# Antibody Fv variants against a bacterial acyltransferase

Target acyltransferase sequence: MLICHDDATRQVAPIRLGECAYVGAGAIILPGVTIGAGARIGAGAVVTRDVPAGETWVGVPARPLPRR

Starting Fv, with heavy (HC) and light (LC) chains each numbered sequentially: VH: QVQLVQSGGEVKKPGASVKVSCKASGYNFTDYNISWVRQAPGQGLEWMGWILVKYGFPNYEQKFQGRVTMTTDTSTGTAYMELRSLTSDDTAVYYCARLPDAADIDEDDEDKAVWGQGTTVTVSS VL: DIQLTQSPDSLAVSLGERATINCKSSQSLFDPFVDRDLLAWYQQKPGQPPKLLIYWASTRQSGVPDRFSGSGSGTDFTLTISSLQAEDVAVYYCQQYLSQPPTFGGGTKVDIK

Folding the sequences together gives this model.
């Protein structure tokens, strides 16, 4: 699920989704954020900054899960 | 050592506003959100909203939309909740809290939930 | 919103006996990215804020006595007090933190019989 704008200020910055990116149900992605290729965003997460490719981010505010 | 310390109780008349402060210590204030939760006498816990501290970005429960303003002062590590147009139905203890979060993945003895001591707001005619 | 239904509303248990509190969620609380059910249990005594007992449905917060345990998964969860003590008289709440907004159960009051 994608949220692509800030209508309250009448300003819109695109969000960018890389190939095979996953966005969990109810996630909020702030304007101007890039979700890298293959990144995964947890349900209900609030993404406030760019997510590197292949990373998994969860929570409010969203933060990377350490893997490997 | 993580603490949320709230301002003292208040007595208000209907139609007034109240602003409750919540001073955080023992952690990096801007890394988390702060929720506000209230509890009317003899009732359960009612979530009012949260604020993303770093961005000043609030998310309000629909019931309170238009009557509540949540803010922060990052220089003092303090969150604020203002509730306007009070009625007797707003009589409650108001808590600030860091609720558990999906990103808190460590199994340790710290920081899964932290609650302020509560601020009693009494609205009487 | 995810609704949490606690049962029973109140419970009277003899000292040293088992207390069992249920929390049912309107949808699964399992998060496959963290591999956990995102459910918390709180104890609240009169005049005090809620105190976290359990997170991840079954993990005891540090400092919480061993008689408190959480179990269940998906939509059905249980808080058990294996041997009720006098200081355990309180109201207990479940809370989900899977989705926004976070929501609480209605509470279960535990008293000594």
């Amino acid at each position: 699920m994608l949220i692509c704008h800030d209508d309250a200020t009448r300003q819109v910055a695109p969000i960018r989704l890389g190939e095979c990116a996953y966005v969990g149900a109810g996630a909020i992605i702030l304007p101007g954020v890039t979700i890298g290729a293959g990144a995964r965003i947890g349900a209900g997460a609030v993404v406030t900054r760019d997510v590197p490719a292949g990373e998994t981010w969860v929570g409010v505010p969203a933060r990377p899960l350490p893997r490997r | 050592q993580v603490q949320l310390v709230q301002s003292g109780g208040e007595v208000k008349k209907p139609g007034a506003s109240v602003k409750v402060s919540c001073k955080a210590s023992g952690y990096n204030f801007t890394d988390y959100n702060i929720s506000w939760v209230r509890q009317a006498p003899g009732q359960g816990l009612e979530w009012m909203g949260w604020i993303l501290v770093k961005y000043g970005f609030p998310n309000y429960e629909q019931k309170f939309q238009g009557r509540v303003t949540m803010t922060t002062d990052t220089s003092t590590g303090t969150a604020y909740m203002e509730l306007r147009s009070l009625t007797s139905d707003d009589t409650a203890v108001y808590y600030c809290a860091r609720l558990p979060d999906a990103a808190d993945i460590d199994e340790d003895d710290e920081d899964k939930a932290v609650w302020g001591q509560g601020t009693t707001v009494t609205v009487s005619s | 919103d995810i609704q949490l239904t606690q049962s029973p509303d109140s419970l009277a248990v003899s000292l040293g006996e088992r207390a069992t509190i249920n929390c049912k969620s309107s949808q699964s609380l399992f998060d496959p990215f963290v591999d956990r059910d995102l459910l918390a249990w709180y104890q609240q005594k009169p005049g005090q804020p809620p105190k976290l007992l359990i997170y991840w449905a079954s993990t005891r917060q540090s400092g919480v006595p061993d008689r408190f345990s959480g179990s269940g998964s998906g939509t059905d969860f249980t808080l058990t007090i294996s041997s009720l003590q006098a200081e355990d008289v309180a109201v207990y709440y479940c809370q989900q933190y899977l989705s926004q907004p976070p929501t609480f159960g209605g509470g279960t009051k535990v008293d000594i019989k």

All structures and binding changes here were computed from modelled interfaces, and none was measured.

## HC A102I

HC A102I was predicted to weaken binding greatly relative to the starting design, which served as the template. HC Ala102, in CDR-H3, had rested its methyl group against target Val58. With isoleucine, the complex could not be modelled reliably, perhaps because the branched side chain did not fit.

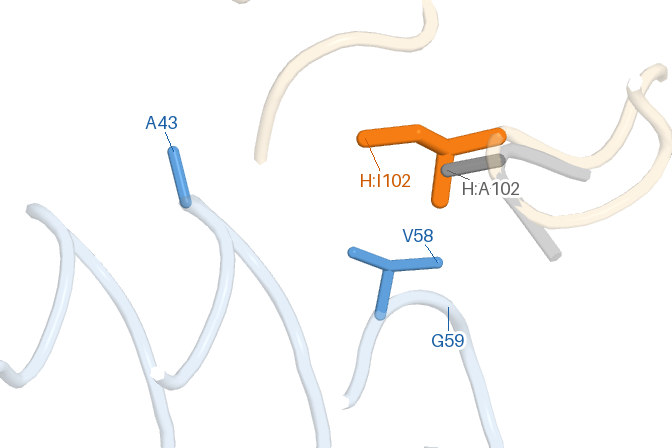
HC A102I near target Ala43, Val58 and Gly59, with the old side chain in gray, the new one in orange and target residues in blue. Dashes in these pictures mark polar contacts in a single prediction; a bond that most other predictions lack is treated as absent in the text.

## HC L52G

A large loss of binding was predicted for HC L52G. In CDR-H2, HC Leu52 had made nonpolar contacts with target Val60 and Pro61. The glycine variant had no dependable placement on the target. Removing the side chain probably left that patch uncovered and may have loosened the loop.

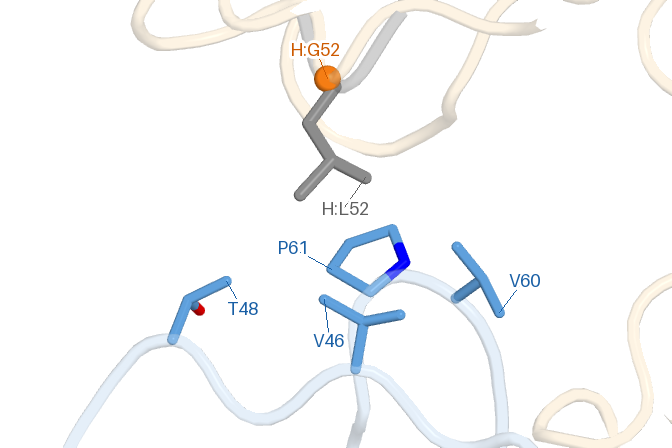
HC L52G laid onto the earlier design's pose, with target Val46, Thr48, Val60 and Pro61.

## HC F57Y

HC F57Y was predicted to strengthen binding, and the variant became the template. HC Phe57, in CDR-H2, had made no consistent contact, whereas tyrosine lay against target Leu30. Elsewhere, LC Val34 lost contact with target Leu65. The ring's new hydrophobic contact may explain the gain, since no hydrogen bond from the added hydroxyl appeared.

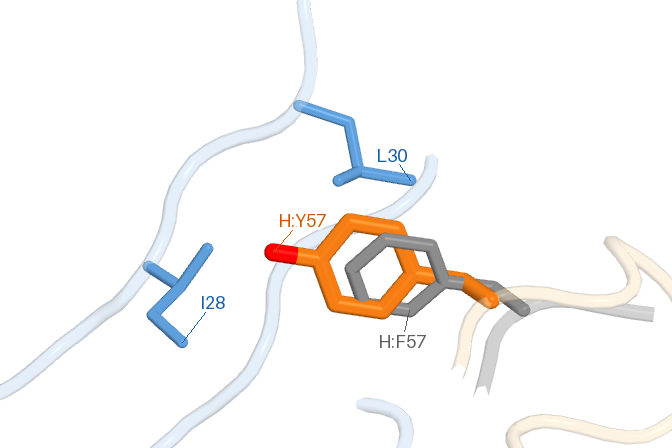
HC F57Y beside target Ile28 and Leu30.

## HC A103L

Predicted binding weakened sharply with HC A103L. HC Ala103, in CDR-H3, had sat against target Val58 and Arg63, and the leucine variant gave no trustworthy binding geometry. The space between those target residues may have been too tight for three more carbons.

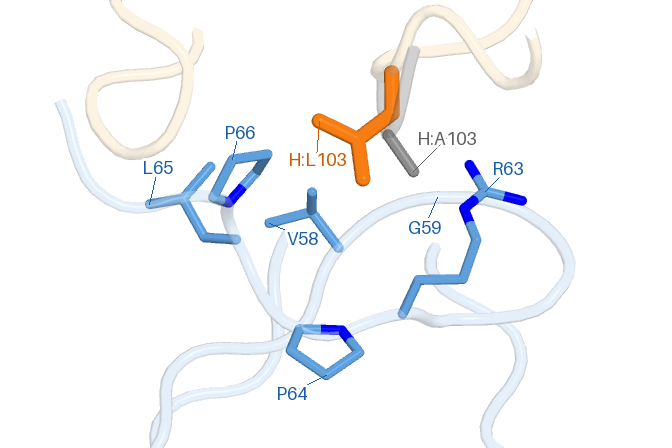
HC A103L among target Val58, Gly59, Arg63, Pro64, Leu65 and Pro66.

## HC W50Y

HC W50Y was predicted to weaken binding. The indole of HC Trp50, in CDR-H2, had spanned target Val46 and Val60, while tyrosine reached only Val60. LC Val34 regained its contact with target Leu65, but that apparently did not compensate for the smaller ring's poorer coverage of the two valines.

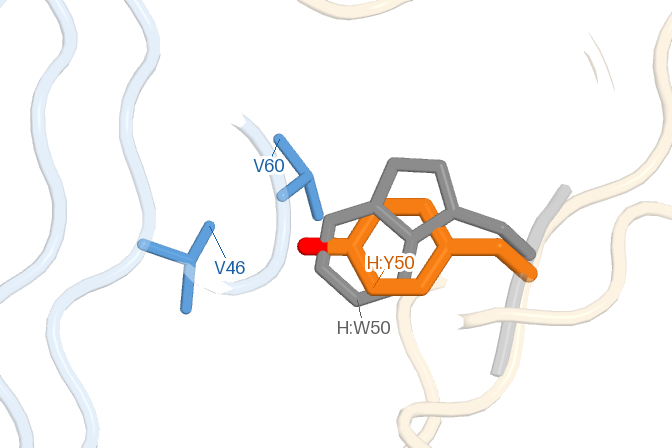
HC W50Y with target Val46 and Val60.

## HC L52P

The prediction for HC L52P was much weaker binding. Leucine's contacts with target Val60 and Pro61 gave way to an uncertain complex. Proline is nonpolar too, but it is shorter and restricts the backbone, so it probably could not present the same surface.

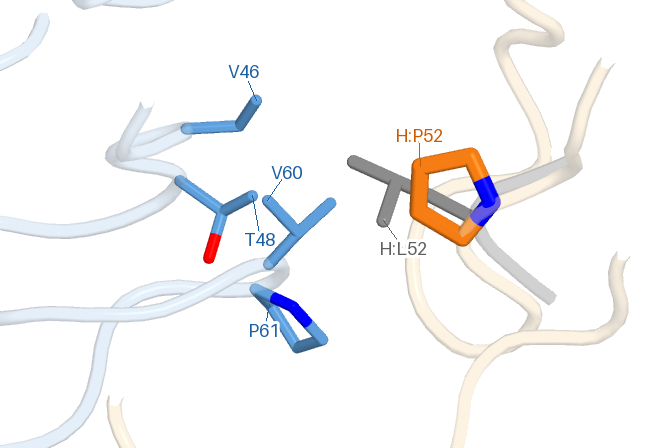
HC L52P superimposed on the earlier design's pose, with target Val46, Thr48, Val60 and Pro61.

## HC A103I

HC A103I was predicted to weaken binding severely. Isoleucine kept alanine's contacts with target Val58 and Arg63, reached Pro66, and hydrogen-bonded to Arg63 through its own backbone. However, HC Leu52 lost target Val60, HC Ala102 lost target Val58, and HC Ile105 traded target Leu65 for Arg63. The added bulk seemed to gain local contacts by displacing other parts of the interface.

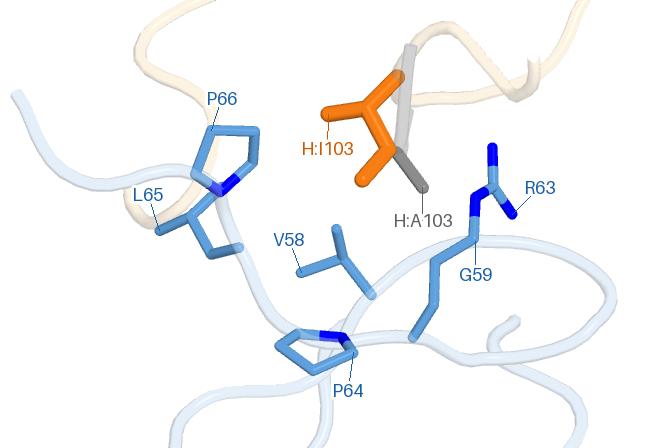
HC A103I among target Val58, Gly59, Arg63, Pro64, Leu65 and Pro66.

## LC F33L

LC F33L left predicted binding about the same, and the template kept phenylalanine. LC Phe33, in CDR-L1, had covered target Tyr22, Arg40, Ile41, Gly42, Thr56 and Val58. Leucine retained all but Ile41 and Gly42, suggesting that a sizeable hydrophobic group sufficed without an aromatic ring.

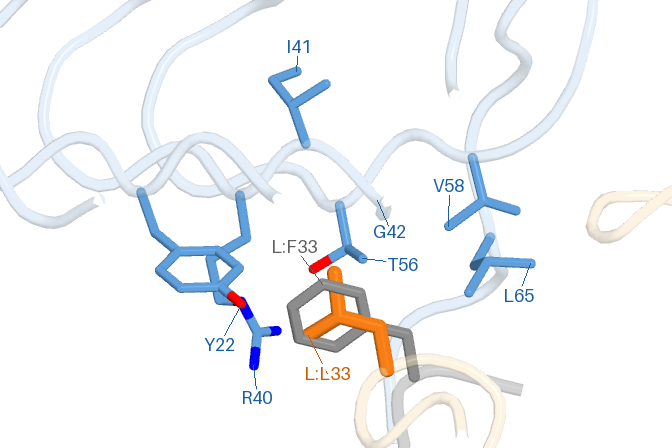
LC F33L with target Tyr22, Arg40, Ile41, Gly42, Thr56, Val58 and Leu65.

## LC L98V

No appreciable change in binding was predicted for LC L98V, which was not carried forward. Both leucine and valine at this CDR-L3 position only grazed target Ala43, so shortening the side chain probably had little to disturb.

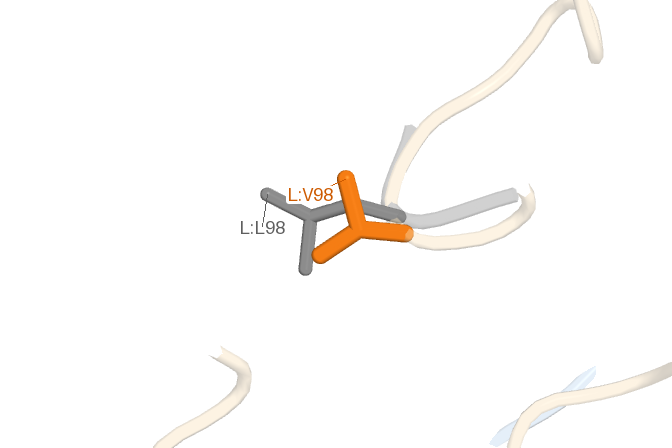
LC L98V, with no target residue close enough to be drawn.

## HC A102F

HC A102F was predicted to weaken binding heavily. Where alanine had touched target Val58, phenylalanine left the binding arrangement unresolved. Together with the isoleucine variant, this suggested a site with little room for either branched or aromatic side chains.

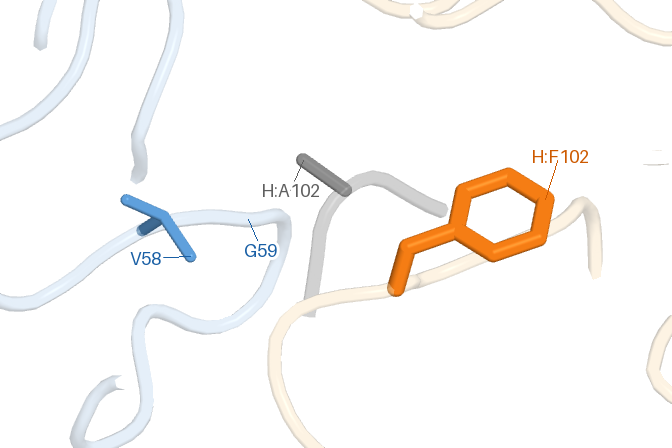
HC A102F beside target Val58 and Gly59.

## HC D101N

Modelled binding fell steeply with HC D101N. In the template, HC Asp101 of CDR-H3 touched target Gly59, hydrogen-bonded to the Val60 backbone and formed a salt bridge with Arg63. Neutral asparagine kept the first two interactions, added contact with Val60 and bonded to the Pro61 backbone, but lost the salt bridge.

HC Asn33 also lost its hydrogen bond to target Val60, and HC Leu52 came away from target Val60 and Pro61, while HC Tyr55 gained a bond to the target Thr48 backbone. The new hydrogen bonds apparently could not replace the charge pairing and lost packing.

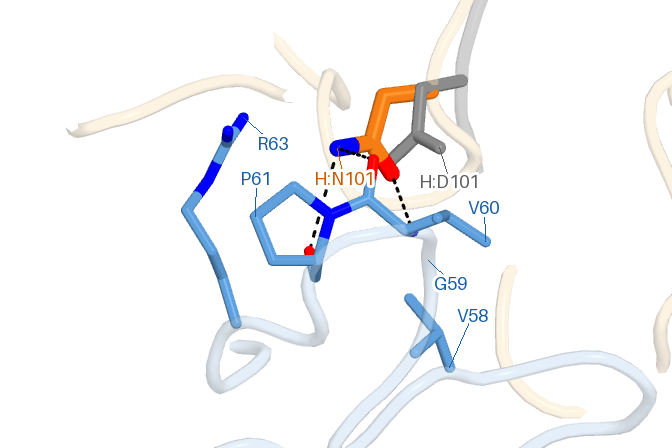
HC D101N with target Val58, Gly59, Val60, Pro61 and Arg63.

## LC D31H

Stronger binding was predicted for LC D31H, which joined HC F57Y in the template. LC Asp31, in CDR-L1, had had no persistent partner on the target, whereas histidine lay against target Val58. A largely neutral ring plausibly suited this nonpolar surface better than a carboxylate, which is costly to remove from water.

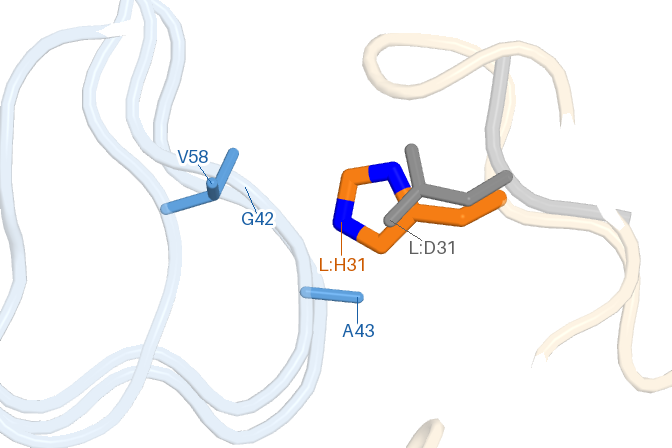
LC D31H near target Gly42, Ala43 and Val58.

## HC A103L in the LC His31 template

In this template, HC A103L was again predicted to weaken binding greatly. Leucine touched target Val58 and Arg63, as alanine had. HC Ile105 gained contact with target Arg63, and LC His31 reached target Gly42 and hydrogen-bonded to the Ala43 backbone. Meanwhile, HC Trp50 and HC Leu52 both lost target Val60, and HC Ala102 lost target Val58. As with isoleucine, extra bulk appeared to pry neighbouring residues off these valines.

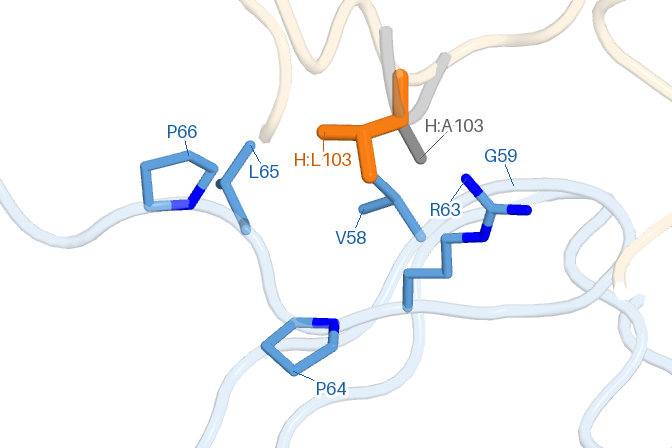
HC A103L with target Val58, Gly59, Arg63, Pro64, Leu65 and Pro66.

## HC Y32L

HC Y32L made little difference to predicted binding and was not retained. HC Tyr32, in CDR-H1, had leaned against target Arg63, while leucine found no stable contact. HC Asp101 gained packing with target Val60. Either that offset the loss, or the tyrosine had contributed little.

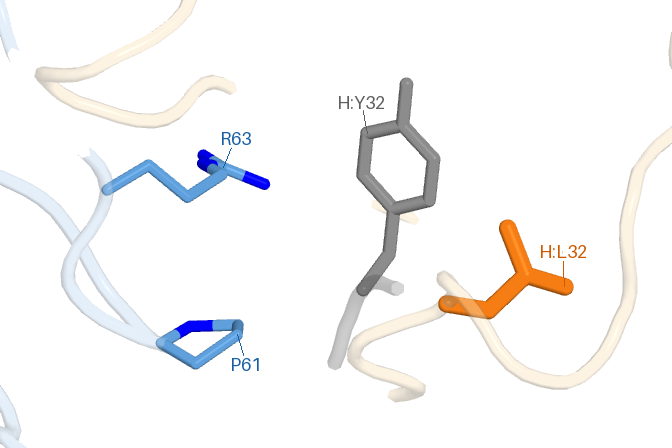
HC Y32L near target Pro61 and Arg63.

## HC N33S

Predicted binding was essentially unchanged by HC N33S, so asparagine stayed. HC Asn33, in CDR-H1, had hydrogen-bonded to the target Val60 backbone, whereas the shorter serine only brushed Val60 and Pro61. The backbone of HC Asp31 gained a hydrogen bond to target Arg63, which may have compensated.

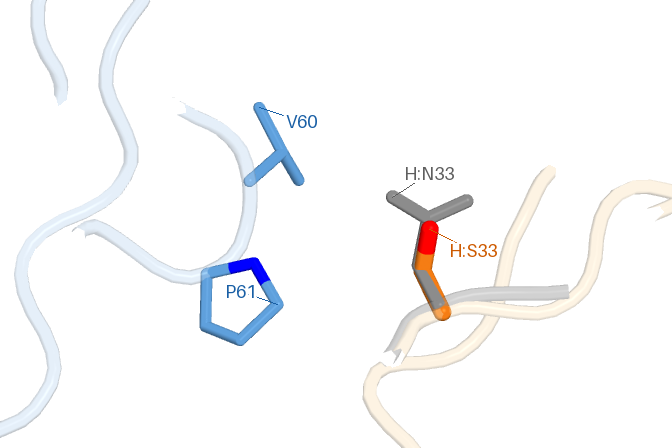
HC N33S beside target Val60 and Pro61.

## HC L52W

HC L52W was predicted to weaken binding drastically. Tryptophan contacted target Leu30 and Val46 in place of leucine's partners, Val60 and Pro61, and HC Lys54 came close to the similarly charged target Arg49. HC Asp101 gained contact with target Val60, as did LC His31 with target Gly42. Charge repulsion may have contributed, but the glycine, proline and tryptophan variants together pointed to leucine's particular fit against Val60 and Pro61.

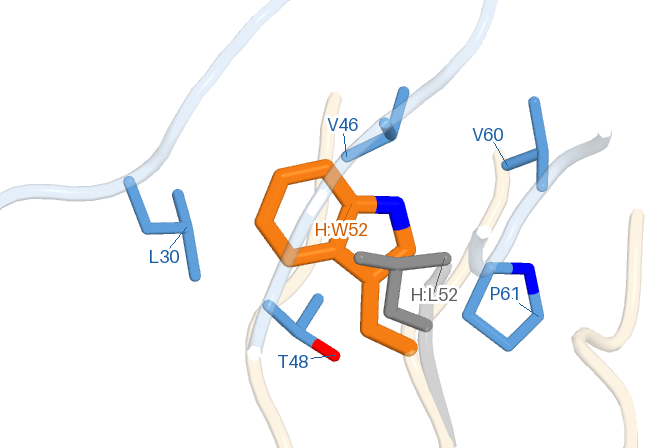
HC L52W with target Leu30, Val46, Thr48, Val60 and Pro61.

## HC Y57F

The reversion HC Y57F was predicted to leave binding roughly unchanged, and the template kept tyrosine. Phenylalanine now lay against target Leu30 just as tyrosine had, and LC His31 gained contact with target Gly42. The hydroxyl therefore seemed dispensable in this template. The contacts did not explain why phenylalanine had failed to reach Leu30 in the starting design.

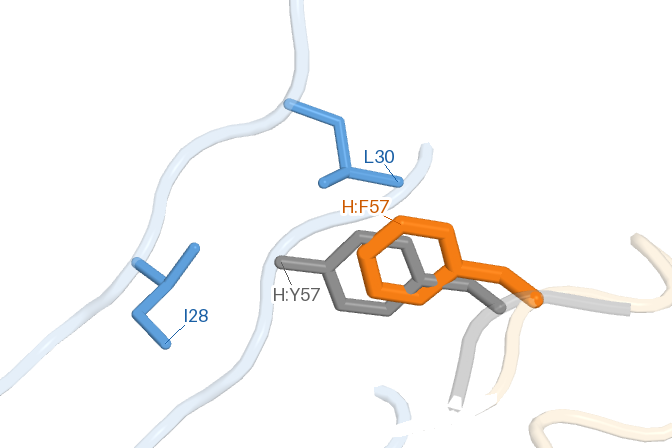
HC Y57F beside target Ile28 and Leu30.

## Final design

The best design carried HC F57Y and LC D31H. It was predicted to bind much more strongly than the starting Fv, with moderate confidence in the modelled interface.

Final sequence: VH: QVQLVQSGGEVKKPGASVKVSCKASGYNFTDYNISWVRQAPGQGLEWMGWILVKYGYPNYEQKFQGRVTMTTDTSTGTAYMELRSLTSDDTAVYYCARLPDAADIDEDDEDKAVWGQGTTVTVSS VL: DIQLTQSPDSLAVSLGERATINCKSSQSLFHPFVDRDLLAWYQQKPGQPPKLLIYWASTRQSGVPDRFSGSGSGTDFTLTISSLQAEDVAVYYCQQYLSQPPTFGGGTKVDIK

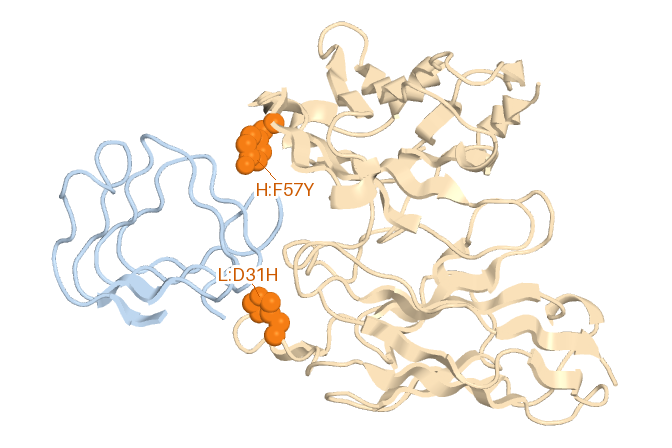
The whole final complex, with the target in pale blue, the binder in pale orange and side chains that differ from the start as orange spheres.

## What this target wants from a binder

The predictions favored close nonpolar packing on the target loop from Val58 to Pro61, paired with a negative charge at Arg63. HC Trp50 supplied a broad ring across target Val46 and Val60, HC Leu52 a medium aliphatic side chain against Val60 and Pro61, and HC Asp101 the carboxylate for Arg63. HC positions 102 and 103 favored small alanines next to target Val58.

Around this core, the predictions favored histidine over aspartate at LC 31 and an aromatic ring at HC 57 that reached target Leu30. LC 33 accepted phenylalanine or leucine, and HC 32, HC 33 and LC 98 each tolerated a smaller residue. HC Tyr55 at target Thr48, HC Asp104 at Arg63 and HC Ile105 at Leu65 and Pro66 also formed part of the interface, but were never varied.

By these predictions, the changes to avoid were added bulk at HC 102 or 103, glycine, proline or tryptophan at HC 52, a smaller ring at HC 50, and loss of the charge at HC 101. New contacts did not improve predicted binding when they came at the expense of packing on target Val58, Val60 or Pro61.